Steps in redesigning a minibinder for a PqqD family protein

How does a small protein hold on to a surface that is greasy in one place and charged in the next? That is the problem posed by this site on a PqqD family protein from Sulfolobaceae. The target offers a strand whose backbone can pair with a strand from a partner. Beside it lie oily side chains that want to be covered, and around them are lysines and glutamates that want a partner of opposite charge, or at least no clash. PqqD proteins are best known for binding the precursor peptide during synthesis of the cofactor PQQ.

The target, which may be one domain of a longer protein, has this sequence: MELKKRIKLKEEKFGVVVFDTETEKVFVTNNIGKEIIEKLKEGKNLNQIVDELVKEYEEDSEQIRKDVNEFIEQLKKMDLVKE

The binder is a minibinder of 94 residues, and its starting sequence is: SKEIEDTLQEVRDYVDSVKDKDIKEQLESAYDIIVDIVNTRLKKHPKQDEKFIKRLINFIRVLFAPLLHIVENPPKLSLKEGYFVVDFNAMPDN

The two are predicted to dock like this:
């Protein structure tokens, strides 16, 4: 899964701003979402992303999986990623 | 237009008033992104009637407020509260 090439991505200290010039949608996320996007760019799948975040944040793994899945589904819904 | 410039100035005035240097610098970077997006919208829409201007003004405000929240409240671990979407075409224009 990866970001579409028409997407402009601006990395910031607070996170990342993603702008799709064709749909005129802006997606903004904090540094947790920035980590997920970076892992997607590295070619990691949902399970790998969740496993890494569970180790990093010491939170309930089921809640992290649910949150990551919803975040990725939002990216797909906005047509920001391709499989 | 004067209305768009005034709206951007309102955002800039807020950013200039921020006392925390690190937050201020992040908001200055965010302001530049907002300006870039606004200029892109202006170039793409040569007919800038009253409805377009109202939509763009609402877009600026709807984008800045949650962005300010993200910058001022570093995450502790709440991914759902840590992202948002703004759709220019869904903005009110009346």
């Amino acid at each position: 899964m990866e970001l579409k090439k028409r997407i402009k991505l601006k990395e910031e200290k607070f996170g990342v701003v993603v702008f799709d010039t064709e749909t005129e949608k802006v997606f903004v996320t904090n540094n947790i979402g920035k980590e997920i996007i970076e892992k997607l760019k590295e070619g990691k799948n949902l399970n790998q992303i969740v496993d890494e975040l569970v180790k990093e944040y010491e939170e309930d793994s089921e809640q992290i999986r649910k949150d990551v899945n919803e975040f990725i589904e939002q990216l797909k819904k906005m047509d920001l990623v391709k499989e | 237009s004067k209305e768009i410039e005034d709206t951007l100035q309102e955002v800039r005035d807020y950013v200039d008033s921020v006392k925390d240097k690190d937050i201020k610098e992040q908001l200055e970077s965010a302001y530049d992104i907002i300006v870039d997006i606004v200029n892109t919208r202006l170039k793409k829409h040569p007919k800038q009637d009253e409805k377009f201007i109202k939509r763009l003004i609402n877009f600026i405000r709807v984008l800045f407020a949650p962005l300010l929240h993200i910058v001022e409240n570093p995450p502790k671990l709440s991914l759902k509260e840590g992202y948002f979407v703004v759709d220019f075409n869904a903005m009110p224009d009346n």

Every structure and binding outcome in this handout comes from a structure prediction model; nothing here is measured in a laboratory.

In the starting model, the binder's strand 1 pairs with the target's strand through the backbones of Phe84 and Val86, which meet target Val28 and Val26. Binder Tyr83 covers target Phe27, Thr29, Phe71 and Gln74. Helix 2 of the binder lies over target Lys13, Glu12, Phe19 and Glu24, and helix 3 rests on target Phe14 and Val26. Each step below is compared with the current lead, which at first is this starting design.

Step 1. Problem: p.Leu67Ser, p.Ile70Tyr and p.Phe88His are made together. In helix 3, Leu67 packs against target Phe14, and Ile70 against Phe14 and Asn30. In the loop after strand 1, Phe88 pairs by backbone with target Glu24 and also lies against it. Should this triple mutation be considered a gain-of-binding variant?
Solution: No, it is predicted to lose binding, by a large margin, and the current lead stays. The model gives no reliable placement for the three new side chains. Putting polar Ser67 near Phe14 probably weakens an oily contact, but the three effects cannot be separated.

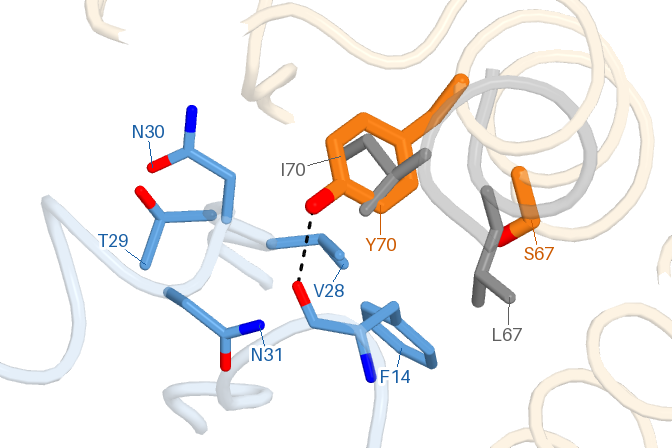
Close-up of p.Leu67Ser and p.Ile70Tyr, old side chains gray and new ones orange, with target Phe14, Val28, Thr29, Asn30 and Asn31 in blue. In every panel, a dashed line is a polar contact in that particular model; the text goes by what most predictions agree on, which may be fewer bonds.

Step 2. Problem: p.Asp22Trp is made alone in helix 2, where Asp22 forms a salt bridge with target Lys13. Is binding lost with p.Asp22Trp?
Solution: Yes, predicted binding declines, and the mutation is not kept. Trp22 finds no lasting contact on the target. The likely reason is charge: a neutral ring cannot replace the acid that answers Lys13.

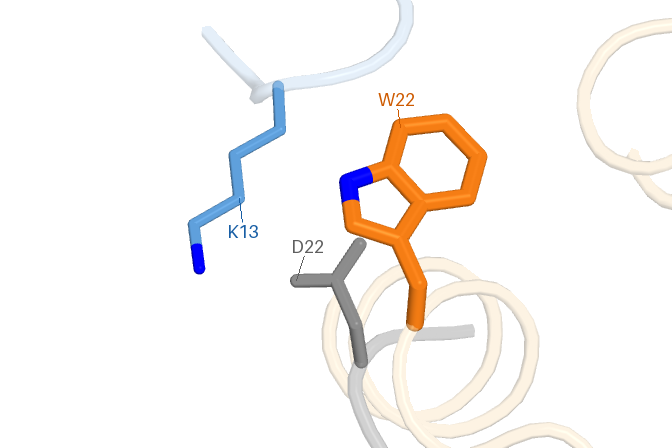
Close-up of p.Asp22Trp beside target Lys13.

Step 3. Problem: p.Leu67Gln, p.Tyr83His and p.Asp87Lys are combined. Leu67 packs on target Phe14; Tyr83, in strand 1, covers Phe27, Thr29, Phe71 and Gln74; Asp87, at the end of that strand, lies against target Lys25. After these mutations, does binding to the target go down?
Solution: Yes, it goes down in the prediction, and far down, so the current lead is unchanged. No dependable pose is available for the new residues. Lys87 would bring a positive charge towards Lys25, which may contribute, but no single mutation can be blamed.

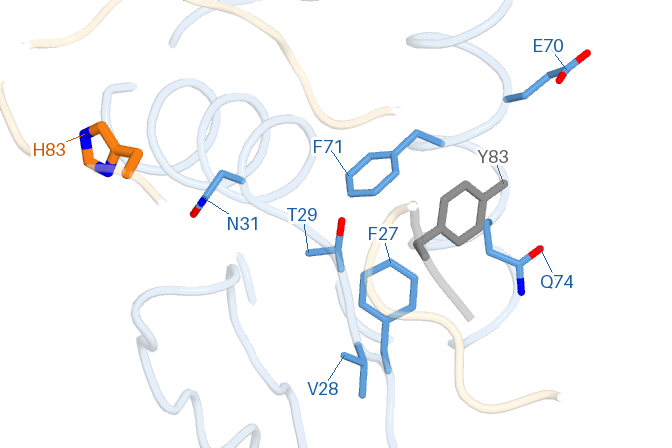
Close-up of p.Tyr83His, with the variant laid onto the earlier design's pose, and target Phe27, Val28, Thr29, Asn31, Glu70, Phe71 and Gln74.

Step 4. Problem: p.Ser29Tyr is made in helix 2. Ser29 is small and hydrogen-bonds to target Glu12. Should p.Ser29Tyr be considered a gain-of-binding variant?
Solution: No, it is predicted to lose binding, and Ser29 remains. Tyr29 only grazes Glu12, and the salt bridge between binder Lys44 and target Glu24 disappears as well. The likely reason is size: a large ring may not fit where a small side chain did.

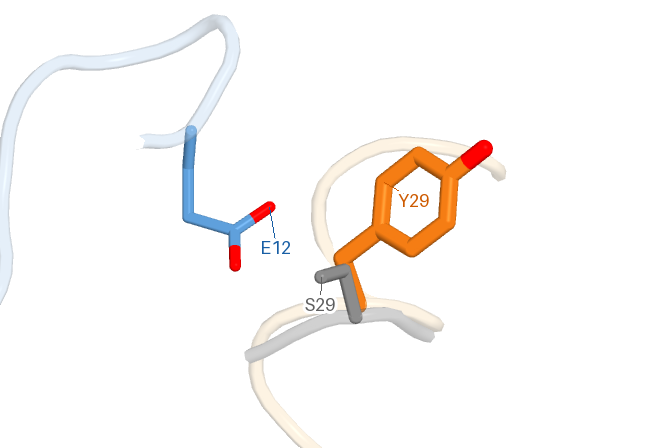
Close-up of p.Ser29Tyr beside target Glu12.

Step 5. Problem: p.Ser78Arg is made in the loop before strand 1, where Ser78 is only loosely near target Asn30 and Ile32. Is binding lost with p.Ser78Arg?
Solution: No, predicted binding is preserved, about level with the current lead, which is kept. Arg78 comes near target Asp67, an opposite charge, but the contact is faint. That weakness probably explains why the new charge brings no visible benefit.

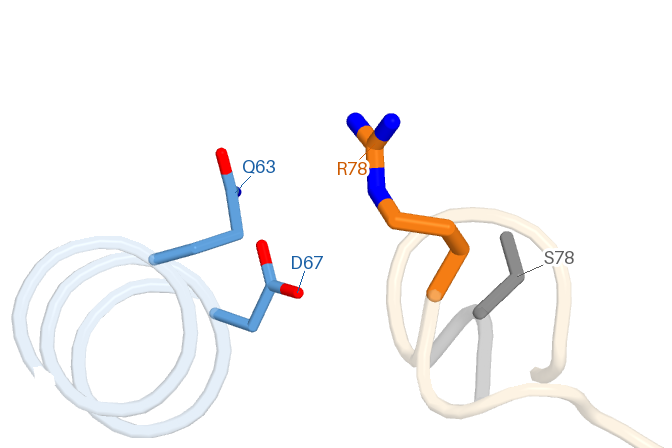
Close-up of p.Ser78Arg with target Gln63 and Asp67.

Step 6. Problem: p.Val85Leu is made in strand 1. Val85 packs on target Phe27, Gln74 and Met78. After this mutation, does binding to the target go down?
Solution: No, it stays about level in the prediction, and Val85 stays in the lead. Leu85 keeps Phe27 and Met78, gives up Gln74 and gains Lys25. One oily side chain replaces another, so a small effect is reasonable.

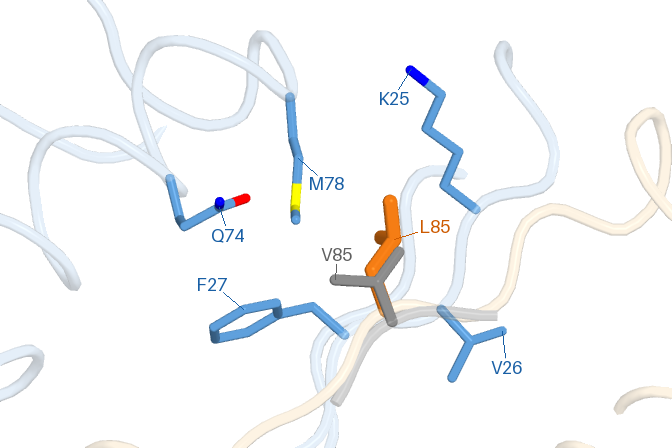
Close-up of p.Val85Leu with target Lys25, Val26, Phe27, Gln74 and Met78.

Step 7. Problem: p.Tyr83Trp is made alone in strand 1. Tyr83 lies across target Phe27, Thr29, Phe71 and Gln74. Should p.Tyr83Trp be considered a gain-of-binding variant?
Solution: Yes, it is predicted to gain binding, and Trp83 is carried forward in a new current lead. It touches the same four target residues, although the backbone hydrogen bond from binder Gly82 to target Thr29 is lost. The larger aromatic surface probably covers this oily patch better.

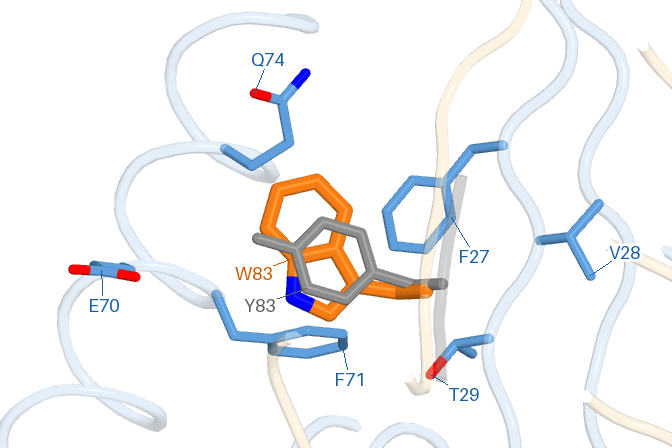
Close-up of p.Tyr83Trp with target Phe27, Val28, Thr29, Glu70, Phe71 and Gln74.

Step 8. Problem: p.Lys76Asn is made in the loop before strand 1, where Lys76 has no lasting contact with the target. Is binding lost with p.Lys76Asn?
Solution: No, predicted binding is preserved, and the lead with Trp83 stands. Asn76 comes only loosely near target Ile32. Since neither side chain holds the target firmly, a neutral result is what one would expect.

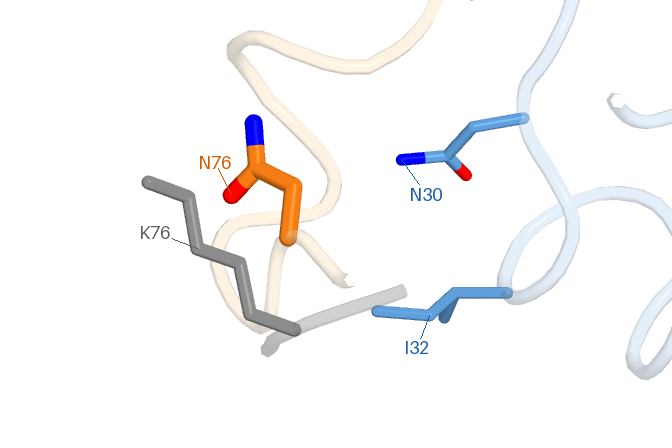
Close-up of p.Lys76Asn with target Asn30 and Ile32.

Step 9. Problem: p.Leu77Ser, p.Leu79Lys and p.Phe84Arg are combined. In the loop, Leu77 packs on target Ile32, Tyr57, Glu59 and Ile64, and Leu79 on Ile32, Ile36, Asp67, Val68 and Phe71. In strand 1, Phe84 pairs by backbone with Val28 and packs on it. After these mutations, does binding to the target go down?
Solution: No, it stays about level in the prediction, and the current lead is kept. Most of the oily contacts go, yet Arg84 keeps the backbone pairing and Lys79 makes a backbone hydrogen bond to target Asp67. These surviving links may help to offset the loss, but the mutations were not tested apart.

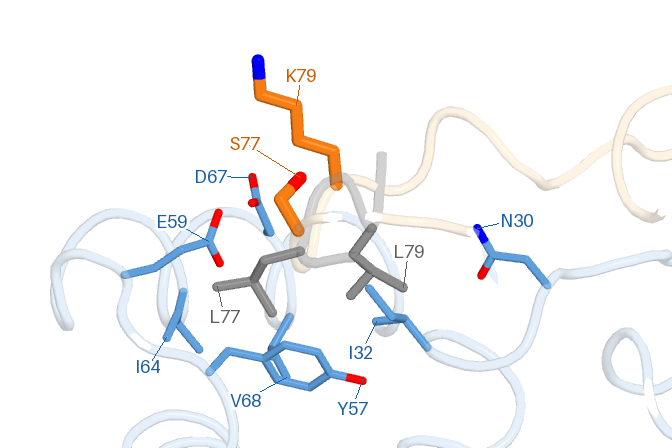
Close-up of p.Leu77Ser and p.Leu79Lys with target Asn30, Ile32, Tyr57, Glu59, Ile64, Asp67 and Val68.

Step 10. Problem: p.Arg41Ile, p.Ser78Thr and p.Phe88Leu are made together. Arg41, in helix 2, packs on target Phe19 and Glu24 and forms a salt bridge with Glu24. Ser78 has no lasting contact. Phe88 pairs by backbone with Glu24 and lies against it. Should this triple mutation be considered a gain-of-binding variant?
Solution: Yes, it is predicted to gain binding, by a large margin, and all three mutations join Trp83 in the new current lead. Ile41 gives up the salt bridge but still packs on Phe19, and Leu88 keeps both contacts of Phe88. Elsewhere, binder Thr40 now hydrogen-bonds to target Lys8. An oily residue at 41 plausibly suits Phe19, but the gain belongs to the set, not to any one member.

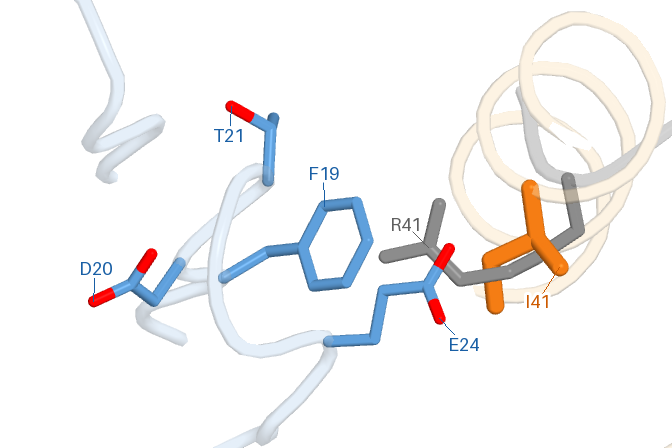
Close-up of p.Arg41Ile with target Phe19, Asp20, Thr21 and Glu24.

Step 11. Problem: p.Gln26Met, p.Lys44Arg and p.Phe84Met are combined. In helix 2, Gln26 packs on target Lys13 and hydrogen-bonds to the backbone of Phe14, while Lys44 hydrogen-bonds to the backbone of Thr21. Phe84 pairs with Val28 and packs on it. Is binding lost with this triple mutation?
Solution: Yes, predicted binding declines, and none of the three is kept. Arg44 holds the Thr21 bond and Met84 the backbone pairing, but Met26 only packs on Lys13 and Phe14. Met26 cannot make the side-chain hydrogen bond of Gln26, a possible part of the cost. The salt bridge from Asp22 to Lys13 is also lost.

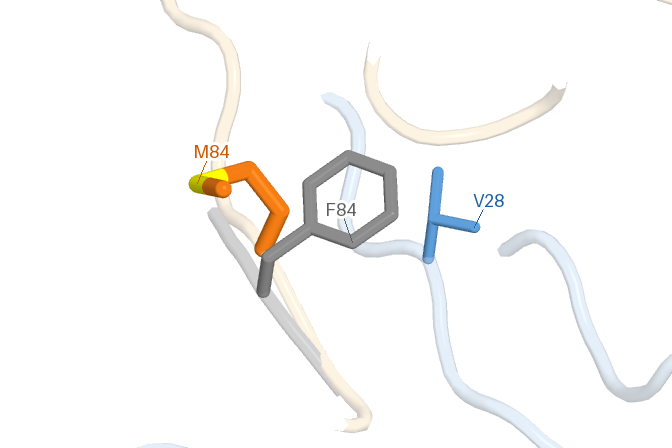
Close-up of p.Phe84Met beside target Val28.

Step 12. Problem: p.Phe84His is made alone in strand 1, again at the residue that pairs with and packs on target Val28. After this mutation, does binding to the target go down?
Solution: Yes, it goes down in the prediction, and Phe84 stays. His84 keeps the backbone pairing but loses the packing on Val28. That loss does not settle the matter, because Arg84 in step 9 lost the same packing within a set that came out level.

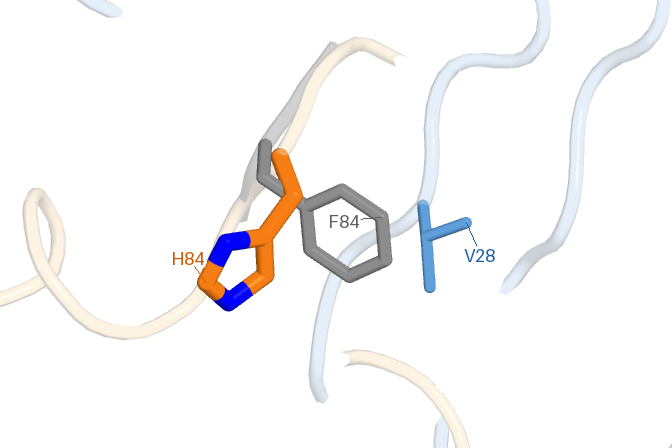
Close-up of p.Phe84His beside target Val28.

Step 13. Problem: p.Ile4Val is made in helix 1, where Ile4 does not touch the target. Should p.Ile4Val be considered a gain-of-binding variant?
Solution: No, predicted binding is neutral, and the current lead is kept. Val4 does not touch the target either. A slightly smaller oily residue away from the interface would be expected to matter little.

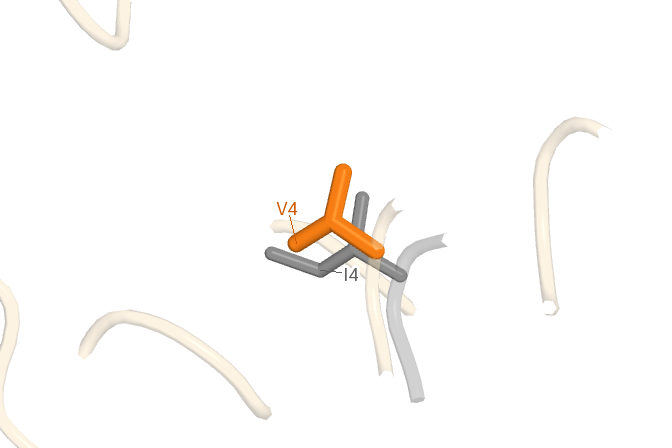
Close-up of p.Ile4Val, with no target residue near enough to be drawn.

Step 14. Problem: p.Ile57Lys is made in helix 3. Ile57 has no lasting contact with the target. Is binding lost with p.Ile57Lys?
Solution: Yes, predicted binding declines, and Ile57 remains. Lys57 makes no contact either, while the Thr40 bond to target Lys8 and the packing of Leu79 on Val68 both vanish. The direct contacts do not explain why a change at this position should matter.

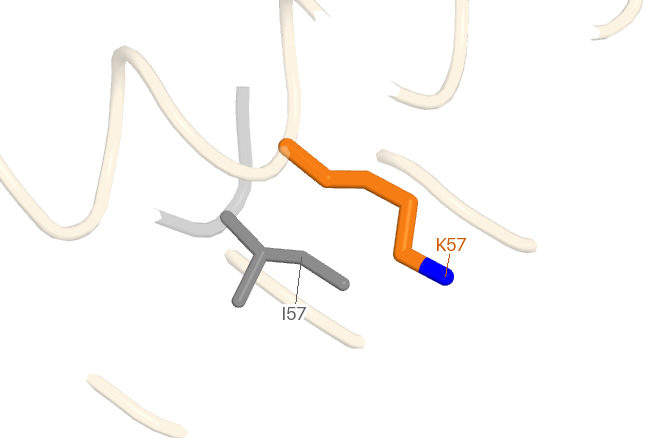
Close-up of p.Ile57Lys, with no target residue near enough to be drawn.

Step 15. Problem: p.Glu28Gln, p.Ser29Ala and p.Phe84His are combined. Glu28, in helix 2, has no lasting contact; Ser29 hydrogen-bonds to target Glu12; Phe84 pairs with Val28 and packs on it. After these mutations, does binding to the target go down?
Solution: No, it stays about level in the prediction, and the current lead is unchanged. Ala29 merely approaches Glu12, while His84 this time keeps both contacts with Val28. Small Ala29 is tolerated within this set, which fits the idea that size was the trouble with Tyr29.

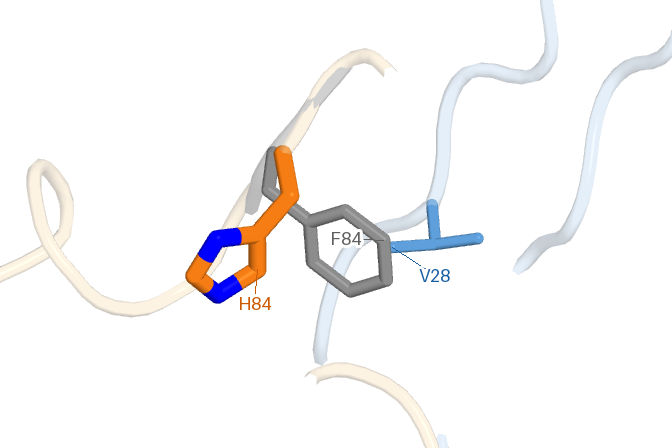
Close-up of p.Phe84His, from the combined variant, beside target Val28.

Step 16. Problem: p.Asp22Ser, p.Ala30Ile and p.Leu63Asn are made together. In helix 2, Asp22 forms the salt bridge with target Lys13 and Ala30 packs on Phe14. In helix 3, Leu63 packs on Val26. Should this triple mutation be considered a gain-of-binding variant?
Solution: No, it is predicted to lose binding, by a large margin, and the lead keeps all three old residues. Ser22, Ile30 and Asn63 each have only a marginal hold on the old partner. Losing the negative charge near Lys13 probably hurts, as in step 2, but the shares of the three remain unknown.

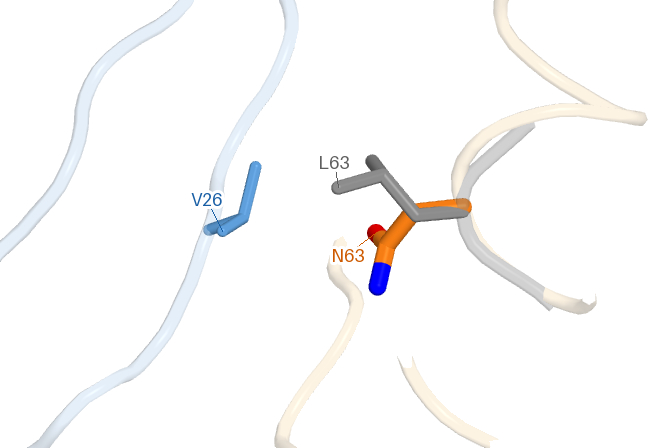
Close-up of p.Leu63Asn, with the old binder laid onto the new pose, beside target Val26.

Step 17. Problem: p.Lys76Tyr, p.Leu79Ile and p.Phe84Gly are combined. Lys76 is only loosely near target Glu59, Leu79 packs on Ile32, Ile36, Asp67, Val68 and Phe71, and Phe84 pairs with Val28 and packs on it. Is binding lost with this triple mutation?
Solution: No, predicted binding is preserved, about level with the current lead, which stays. Tyr76 has no lasting contact and Ile79 keeps only Asp67. Gly84 has no side chain to pack, yet its backbone still pairs with Val28, which may help to hold the strand.

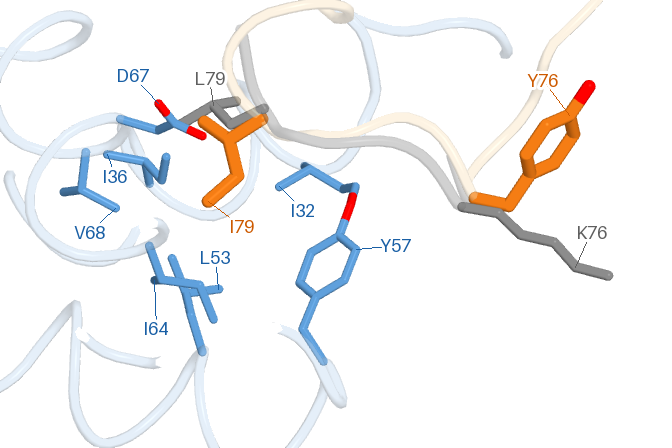
Close-up of p.Lys76Tyr and p.Leu79Ile with target Ile32, Ile36, Leu53, Tyr57, Ile64, Asp67 and Val68.

Step 18. Problem: p.Phe59Tyr is made alone in helix 3, where Phe59 packs on target Val26. After this mutation, does binding to the target go down?
Solution: Yes, it goes down in the prediction, and Phe59 is kept. Tyr59 hydrogen-bonds to the backbone of target Glu24 but no longer packs on Val26. The added polar group probably suits this oily contact less well, even with a new hydrogen bond.

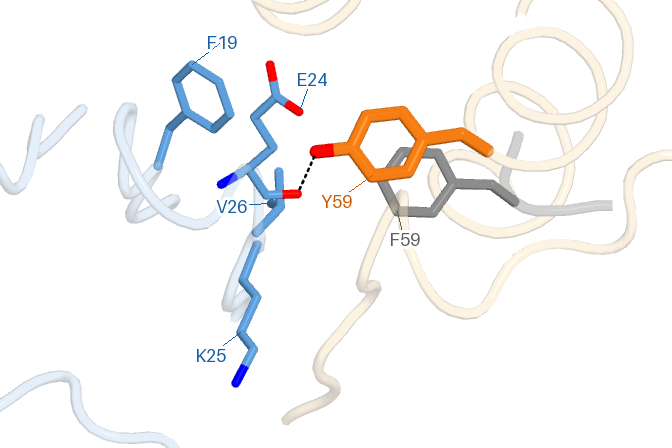
Close-up of p.Phe59Tyr with target Phe19, Glu24, Lys25 and Val26.

The overall best is the lead from step 10, with p.Arg41Ile, p.Ser78Thr, p.Tyr83Trp and p.Phe88Leu. It is predicted to bind far better than the starting design, and its modelled interface is confident. Its sequence is: SKEIEDTLQEVRDYVDSVKDKDIKEQLESAYDIIVDIVNTILKKHPKQDEKFIKRLINFIRVLFAPLLHIVENPPKLTLKEGWFVVDLNAMPDN

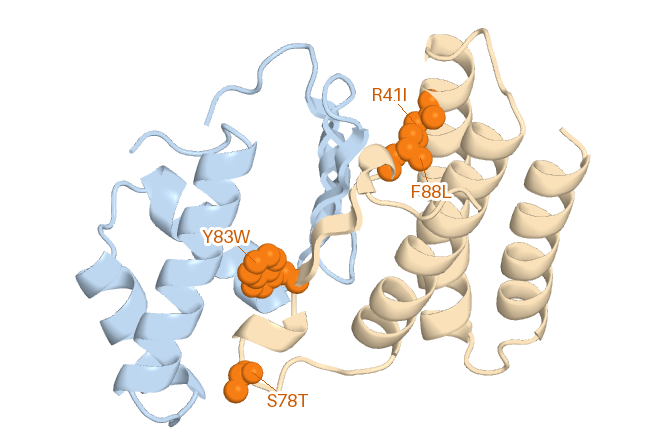
The whole final complex, target pale blue and binder pale orange, with the side chains that differ from the start as orange spheres.

What does this target want from a binder? The predictions favor a wide aromatic residue at binder position 83, over target Phe27, Thr29, Phe71 and Gln74; Trp83 is the clearest single gain. They also favor an acid at 22 to answer target Lys13, since Trp22 alone lowers predicted binding and Ser22 belongs to a set that falls far. At 59, an oily Phe against Val26 is preferred to Tyr.

At 29, the predictions favor a small side chain near Glu12: Tyr is unfavorable alone, while Ala is tolerated in a set. Position 85 accepts either Val or Leu. Around target Phe19 and Glu24, the set with Ile41, Thr78 and Leu88 is strongly favored, but which member matters most is open.

Strand pairing with target Val26 and Val28 runs through the backbone of binder residues 86 and 84, and every modelled change at 84 keeps its pairing. The side chain there is harder to read: His is unfavorable alone but level in a set, Arg and Gly are level in sets, and Met sits in a set that declines. Loop positions 76, 77 and 79 also look forgiving, though 77 and 79 were changed only in combinations.

The predictions advise caution with polar residues at 67 and 63, which face target Phe14 and Val26, and with a positive charge at 87 near Lys25. All of these appear only in sets that fall far, so the warning is tentative. Lys57 is a last reminder that a residue can matter in the prediction without touching the target.